The target was a metallophosphoesterase from Pseudonocardiaceae.

Target sequence: MATLTALVGPPGAGKTTARSWWPAAQVISLDDLRGALSRCGCPNDQDTTPIAVAAAFAAARHALTAGQDVLWDATNATTGRRDALLRLAAETGSGTAAVVLLPPLQVALARNAARSDSPCSCGWPRRVPADVVTSMHAAITADLPGLPAEGWGRTEIYREH

Starting minibinder sequence: MSRPDRRRRRRRRWRREEPWDLTVHIRIFLHDQFNNPEDMREFMRDFVRELEKWYGDEDREAVEFISPIFQEVVDEYFGEQQ

Structure prediction before any mutation:
């Protein structure tokens, strides 16, 4: 039985480093898919998000159905996004884990600010704006008490890097 | 926050300029992810289904723009063209 592990965390939370915690999993990253499928190659091109999300779900379904563990690398900041992953796991007979990376807001902001910020013709900033990081951090913090009741087979919360 | 910001006016940009570029990117993605036609076909079927399932009601313009591109890729990539 394959397991779908969903990372939950704002930009700057350390999700890329955490990928190494599951060396046998196929990583499905919305940033990587946006980069691969967008016209400009920018991982933050939100006009590509519908295509990237559809590709991510199709790739995850293919992997889980084949018995391959999946690490879903996205912010997963909303209940709707997390619920869609739970439904995918149920449809494929897969186990589920939610792994929250939620360092202090100022750590997430500092890490996000340290990322390169090259101009892009798509009109979306290459670096996630600080107010977006703040909003996602707050949303995930507010959802933490209810996370176990969402139906994950396992829930882990990491407050520090 | 219940609605994603990605539903803003920027969605119109790619309607006019993206059909060729998206087809190329999908072809590259398929070759990077799969090494046999059956897996590619299954993925493309699921890809179209997921796009319509999750975004068809919320972003009809994007689905209507993308659907003919998907058919073109399916036809070219899987040998359905004359």
């Amino acid at each position: 039985m394959a397991t779908l592990t969903a990372l939950v965390g704002p930009p700057g939370a350390g999700k890329t480093t955490a990928r190494s915690w599951w060396p046998a999993a196929q990583v499905i990253s919305l940033d990587d898919l946006r980069g691969a499928l967008s016209r400009c190659g920018c991982p933050n091109d939100q006009d590509t998000t519908p295509i990237a999300v559809a590709a991510a779900f199709a790739a995850a379904r293919h992997a889980l159905t084949a018995g391959q563990d999946v690490l879903w690398d996205a912010t997963n900041a909303t209940t709707g996004r997390r619920d869609a992953l739970l439904r995918l796991a149920a449809e494929t007979g897969s186990g589920t884990a939610a792994v929250v990376l939620l360092p202090p807001l100022q750590v997430a902001l500092a890490r996000n600010a340290a990322r390169s910020d090259s101009p892009c013709s798509c009109g979306w900033p290459r670096r996630v704006p600080a107010d977006v990081v703040t909003s996602m951090h707050a949303a995930i913090t507010a959802d933490l008490p209810g996370l176990p009741a969402e139906g994950w087979g396992r829930t882990e919360i990491y407050r520090e890097h | 926050m219940s609605r994603p910001d990605r539903r803003r006016r920027r969605r119109r940009r790619w309607r006019r300029e993206e059909p060729w570029d998206l087809t190329v990117h999908i072809r590259i993605f398929l070759h990077d992810q799969f090494n046999n036609p059956e897996d590619m076909r299954e993925f493309m079927r699921d890809f179209v289904r997921e796009l319509e399932k999750w975004y068809g009601d919320e972003d009809r313009e994007a689905v209507e723009f993308i659907s003919p591109i998907f058919q073109e890729v399916v036809d070219e990539y899987f040998g359905e063209q004359q």

All structures and binding effects described here were predicted computationally, and none was measured.

With p.Thr23Gly, computed binding went up, and this variant became the baseline. Neither residue at this site in the binder's second helix made steady contact with the target, and binder Trp14 lost its packing against target Asp47. The contacts did not explain the gain.

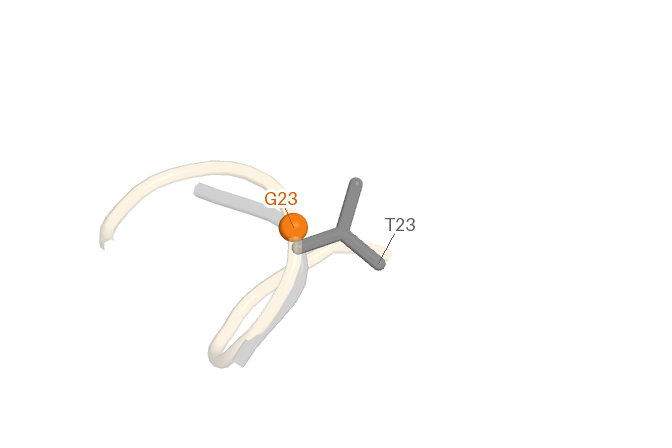
The p.Thr23Gly site, with no target residue near enough to draw; close-ups show old side chains in gray, new ones in orange and target residues in blue. Only one of the repeated predictions is pictured each time, with dashes for its possible hydrogen bonds; the text counts only contacts that most of the models share.

The edit p.Ile26Tyr was predicted to destabilize the complex severely and was dropped. Ile26, also in the second helix, had only grazed target Leu37, and the tyrosine variant could not be placed reliably. The larger ring may not have fitted this space.

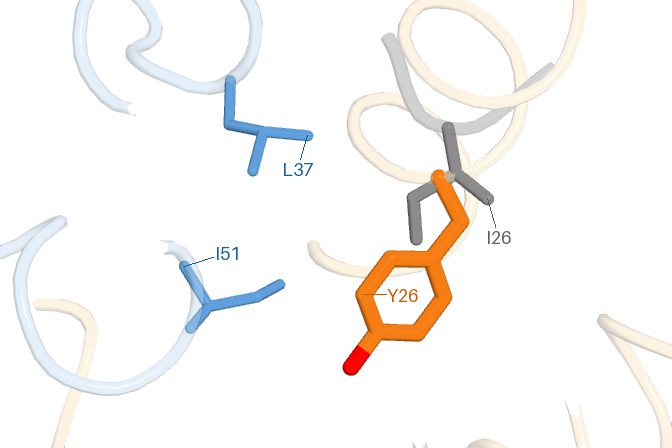
The p.Ile26Tyr edit beside target Leu37 and Ile51.

Computed binding went down with p.Leu22Met, so leucine was retained. It had packed against target Ile51 from the second helix, whereas methionine left the binding mode uncertain. A branched, less flexible side chain probably suited this hydrophobic contact better.

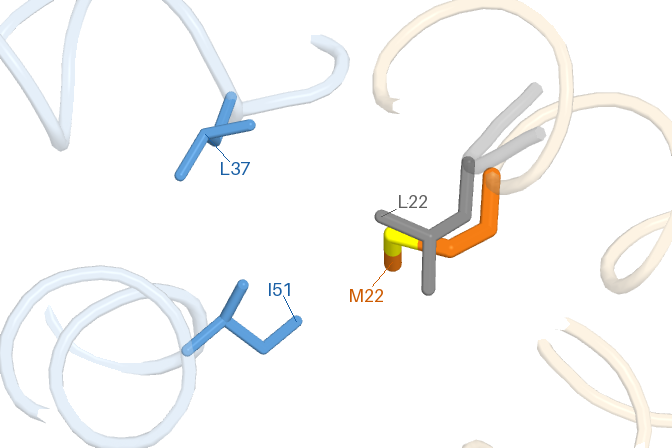
The p.Leu22Met edit with target Leu37 and Ile51.

The charge reversal p.Glu17Arg left computed binding essentially unchanged and was not adopted. In the baseline, this loop glutamate had no stable partner. Arginine formed a salt bridge with target Asp45, and binder Arg13 gained one with target Asp47, but such pairs may offer little over contact with water.

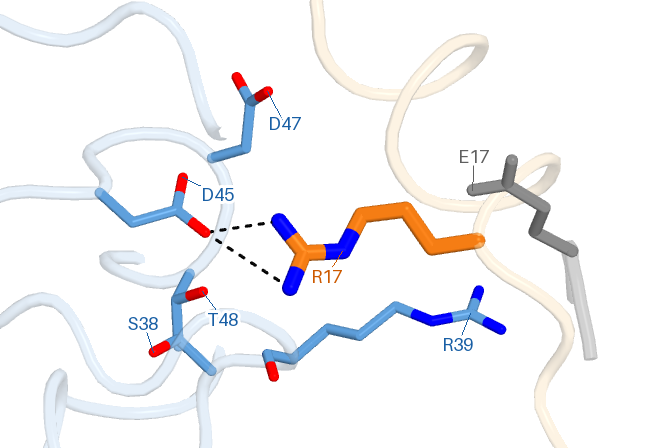
The p.Glu17Arg edit near target Arg39, Asp45 and Asp47, with the old binder overlaid on the new pose.

The edit p.Phe34Leu was computed to be highly unfavorable and was discarded. Phe34, in the loop after the second helix, had rested against target His62, and no dependable complex emerged with leucine. This suggested that the histidine needed a flat aromatic partner.

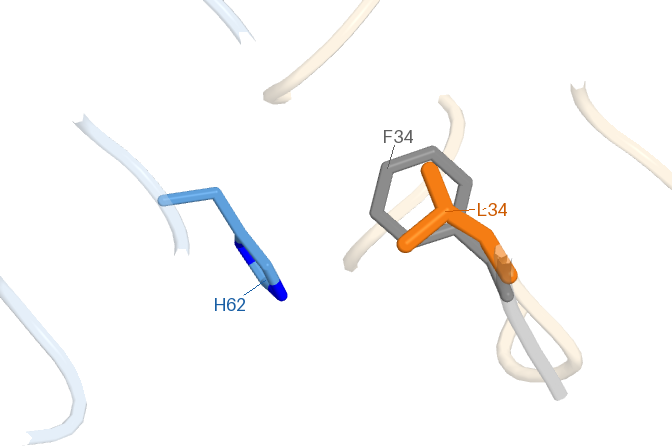
The p.Phe34Leu edit next to target His62.

For p.Phe43Tyr, computed binding fell sharply, and the baseline stood. From the third helix, Phe43 had covered target Ala55, Ala58 and Ala59; the tyrosine variant had no well-defined placement. These alanines offered no side-chain hydrogen bonds, so burying a hydroxyl was probably costly.

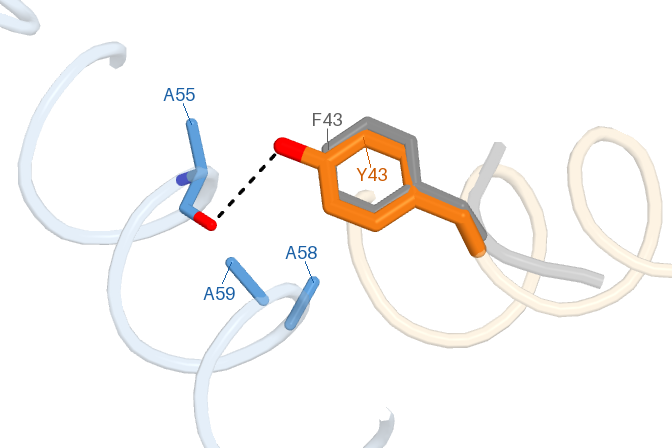
The p.Phe43Tyr edit facing target Ala55, Ala58 and Ala59.

The edit p.Arg15Lys was computed to be neutral and was not kept. It preserved the charge at a first-helix site where neither residue steadily engaged the target. A hydrogen bond appeared between binder Glu42 and target His62 without evident benefit.

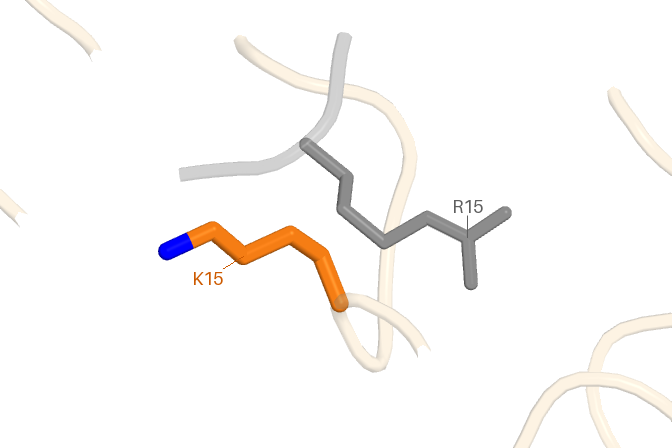
The p.Arg15Lys site, with the old binder overlaid on the new pose and no target residue near enough to draw.

Together, p.Ile26Pro/p.Trp54Glu were predicted to destabilize the complex greatly, and both were dropped. Ile26 had lightly touched target Leu37, and Trp54, in the third helix, had packed against target Phe57. The variant's orientation was unresolved. Proline may have disrupted the second helix, or glutamate may have suited the nonpolar surface poorly, but the effects could not be separated.

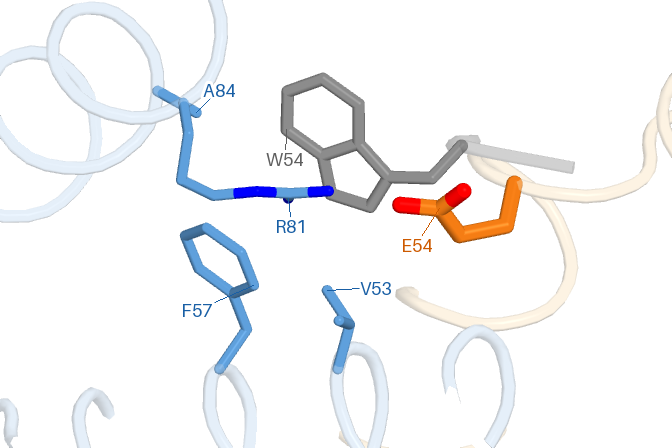
The p.Trp54Glu edit near target Val53, Phe57 and Ala84.

The pair p.Phe34Tyr/p.Trp54Gln was predicted to stabilize the complex, and both edits entered the baseline. Tyr34 preserved the aromatic contact with target His62. Gln54 exchanged tryptophan's contact with target Phe57 for packing against Pro50, Val53 and Ala54, while binder Trp20 reached target Ile51. The slimmer glutamine may have let the helices settle together, although neither edit could be credited alone.

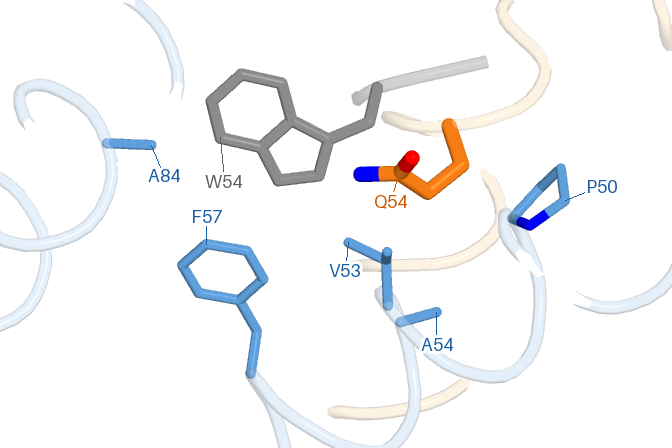
The p.Trp54Gln edit with target Pro50, Val53, Ala54 and Phe57.

Computed binding held level with p.Phe29Trp/p.Leu51Phe, and neither edit was carried forward. In the second helix, Trp29 met target Leu33 as phenylalanine had. In the third, Phe51 added target Pro50 to leucine's contacts with Ile51 and Ala54. Binder Glu18 also paired with target Arg39. The extra bulk appeared to be accommodated without net benefit.

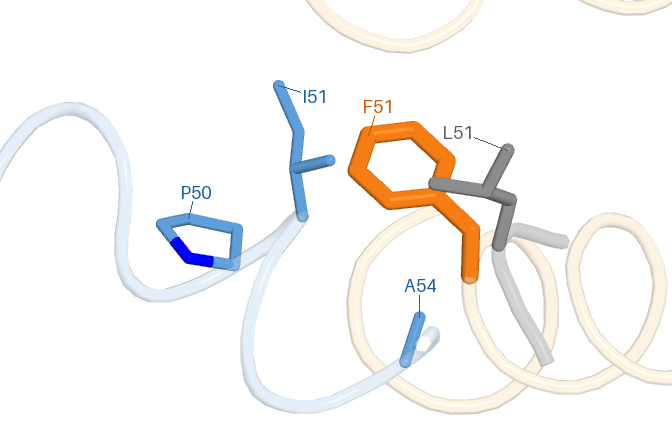
The p.Leu51Phe edit against target Pro50, Ile51 and Ala54.

The edit p.Asp46Leu had no appreciable effect on computed binding, so aspartate stayed. Leucine extended this third-helix site's packing from target Ala58 to Arg61 and His62. However, binder Trp20 and Leu22 both lost contact with target Ile51, possibly offsetting the addition.

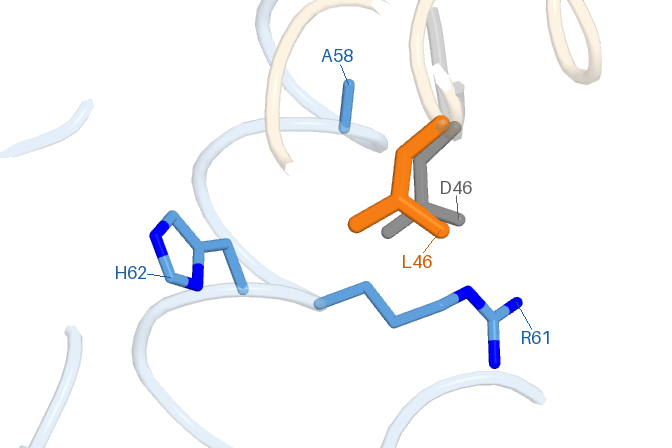
The p.Asp46Leu edit beside target Ala58, Arg61 and His62.

With p.Lys53Arg, computed binding rose, giving a new baseline. Both residues placed a positive charge from the third helix near the like-charged target Arg61, but arginine also formed a salt bridge with target Glu91. Its longer reach and broad guanidinium group plausibly accounted for the gain.

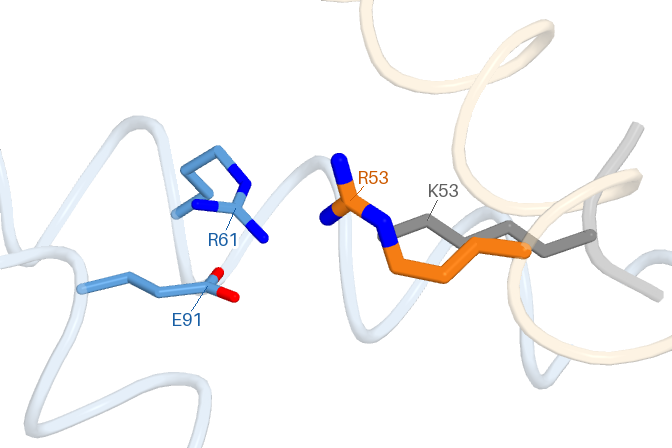
The p.Lys53Arg edit with target Arg61 and Glu91.

The edit p.His25Arg was computed to be unfavorable and was set aside. His25, in the second helix, had packed against target Leu37 and hydrogen-bonded to the Ser38 backbone. Arginine kept these interactions, packed against Ser38 and added backbone bonds to Ala36 and Arg39. Yet binder Phe29, Leu51 and Tyr55 lost contact with target Leu37, Pro50 and Val53, respectively, suggesting that the polar gains came at the expense of hydrophobic packing.

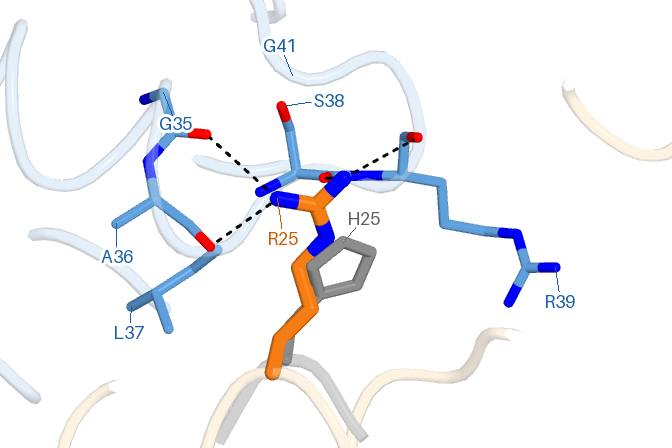
The p.His25Arg edit alongside target Ala36, Leu37, Ser38 and Arg39.

The edit p.Phe47Leu was predicted to stabilize the complex and joined the baseline. At this third-helix site, leucine retained phenylalanine's contacts with target Ala54 and Ala55 but gave up Ile51. The smaller side chain may have fitted the alanine surface with less crowding.

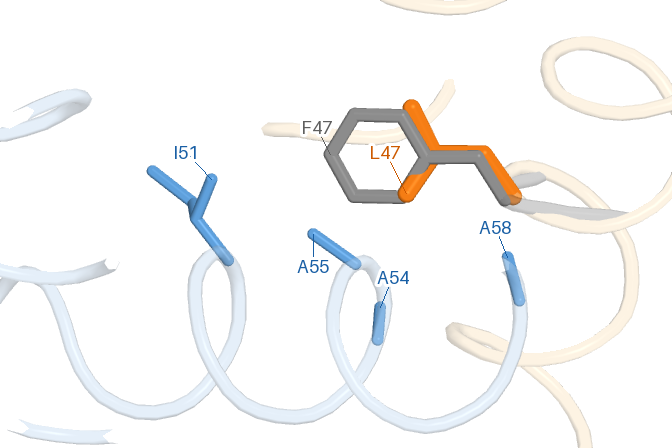
The p.Phe47Leu edit facing target Ile51, Ala54 and Ala55.

Computed binding dropped steeply with p.Glu17Pro/p.Glu50Gln, and neither edit was retained. In this baseline, Glu17 formed a salt bridge with target Arg39. Glu50, in the third helix, formed one with target Arg61 while lying across Ala54, Phe57 and Ala58. No reliable arrangement was obtained for the variant. Loss of either charge, or loop distortion by proline, could have been responsible.

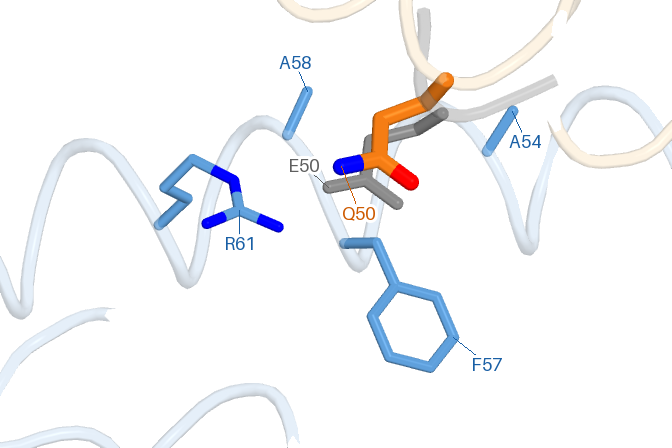
The p.Glu50Gln edit near target Ala54, Phe57, Ala58 and Arg61.

The combination p.Arg13Tyr/p.Gln54Phe was computed to be about neutral, leaving the baseline in place. In the first helix, Tyr13 traded arginine's hydrogen bond to the target Cys122 backbone for packing against target Asp47, which binder Trp14 no longer touched. Phe54 kept glutamine's contacts with target Val53 and Phe57 and added Ala84. Gains and losses may have cancelled.

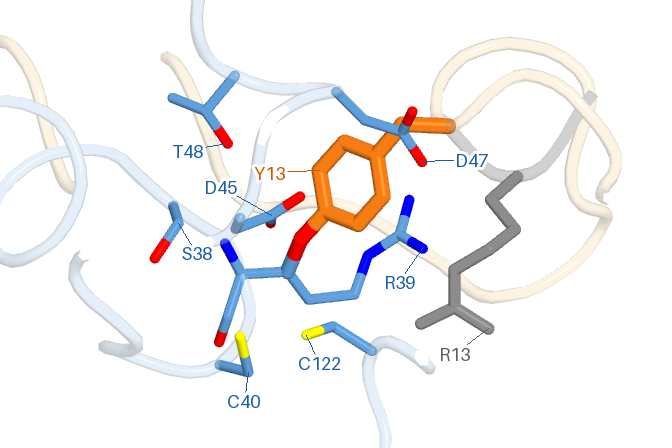
The p.Arg13Tyr edit with target residues including Asp47 and Cys122.

The best design carried p.Thr23Gly/p.Phe34Tyr/p.Phe47Leu/p.Lys53Arg/p.Trp54Gln. Its computed binding was far above that of the starting design, and its interface was predicted with confidence.

Final sequence: MSRPDRRRRRRRRWRREEPWDLGVHIRIFLHDQYNNPEDMREFMRDLVRELERQYGDEDREAVEFISPIFQEVVDEYFGEQQ

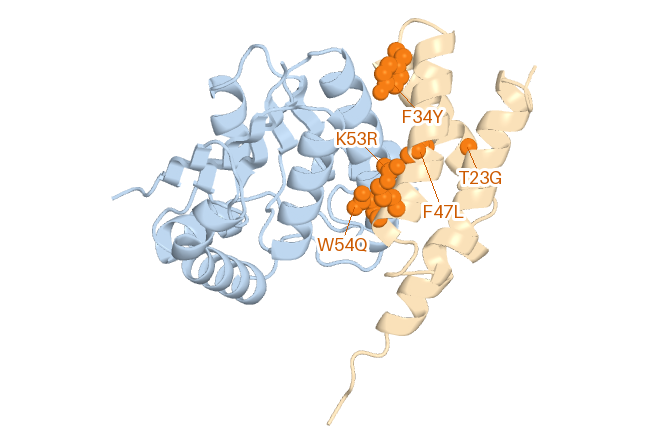
The final complex, with the target in pale blue, the binder in pale orange and side chains that differ from the start as orange spheres.

Overall, the predictions favored closely fitted nonpolar side chains against the target helix spanning Pro50 to His62. On the binder, this meant leucine at 22 against target Ile51, phenylalanine at 43 and leucine at 47 over the alanines, and an aromatic ring at 34 against target His62. Binder Phe29 and His25 covered target Leu33 and Leu37, with histidine also bonding to the neighboring backbone. Position 54 accommodated glutamine or an aromatic residue.

Around this core, the predictions favored arginine at binder position 53, although its bridge to target Glu91 was absent from the final model, and glycine at 23, for reasons that remained unclear. They also supported keeping binder Glu50 opposite target Arg61, though it was never changed alone.

The single edits computed to weaken binding were a hydroxyl on the ring at 43, tyrosine at 26, leucine at 34, methionine at 22 and arginine at 25. Proline at 17 or 26 was suspect but appeared only in paired edits. Added contacts brought no predicted advantage when the same variant lost packing elsewhere.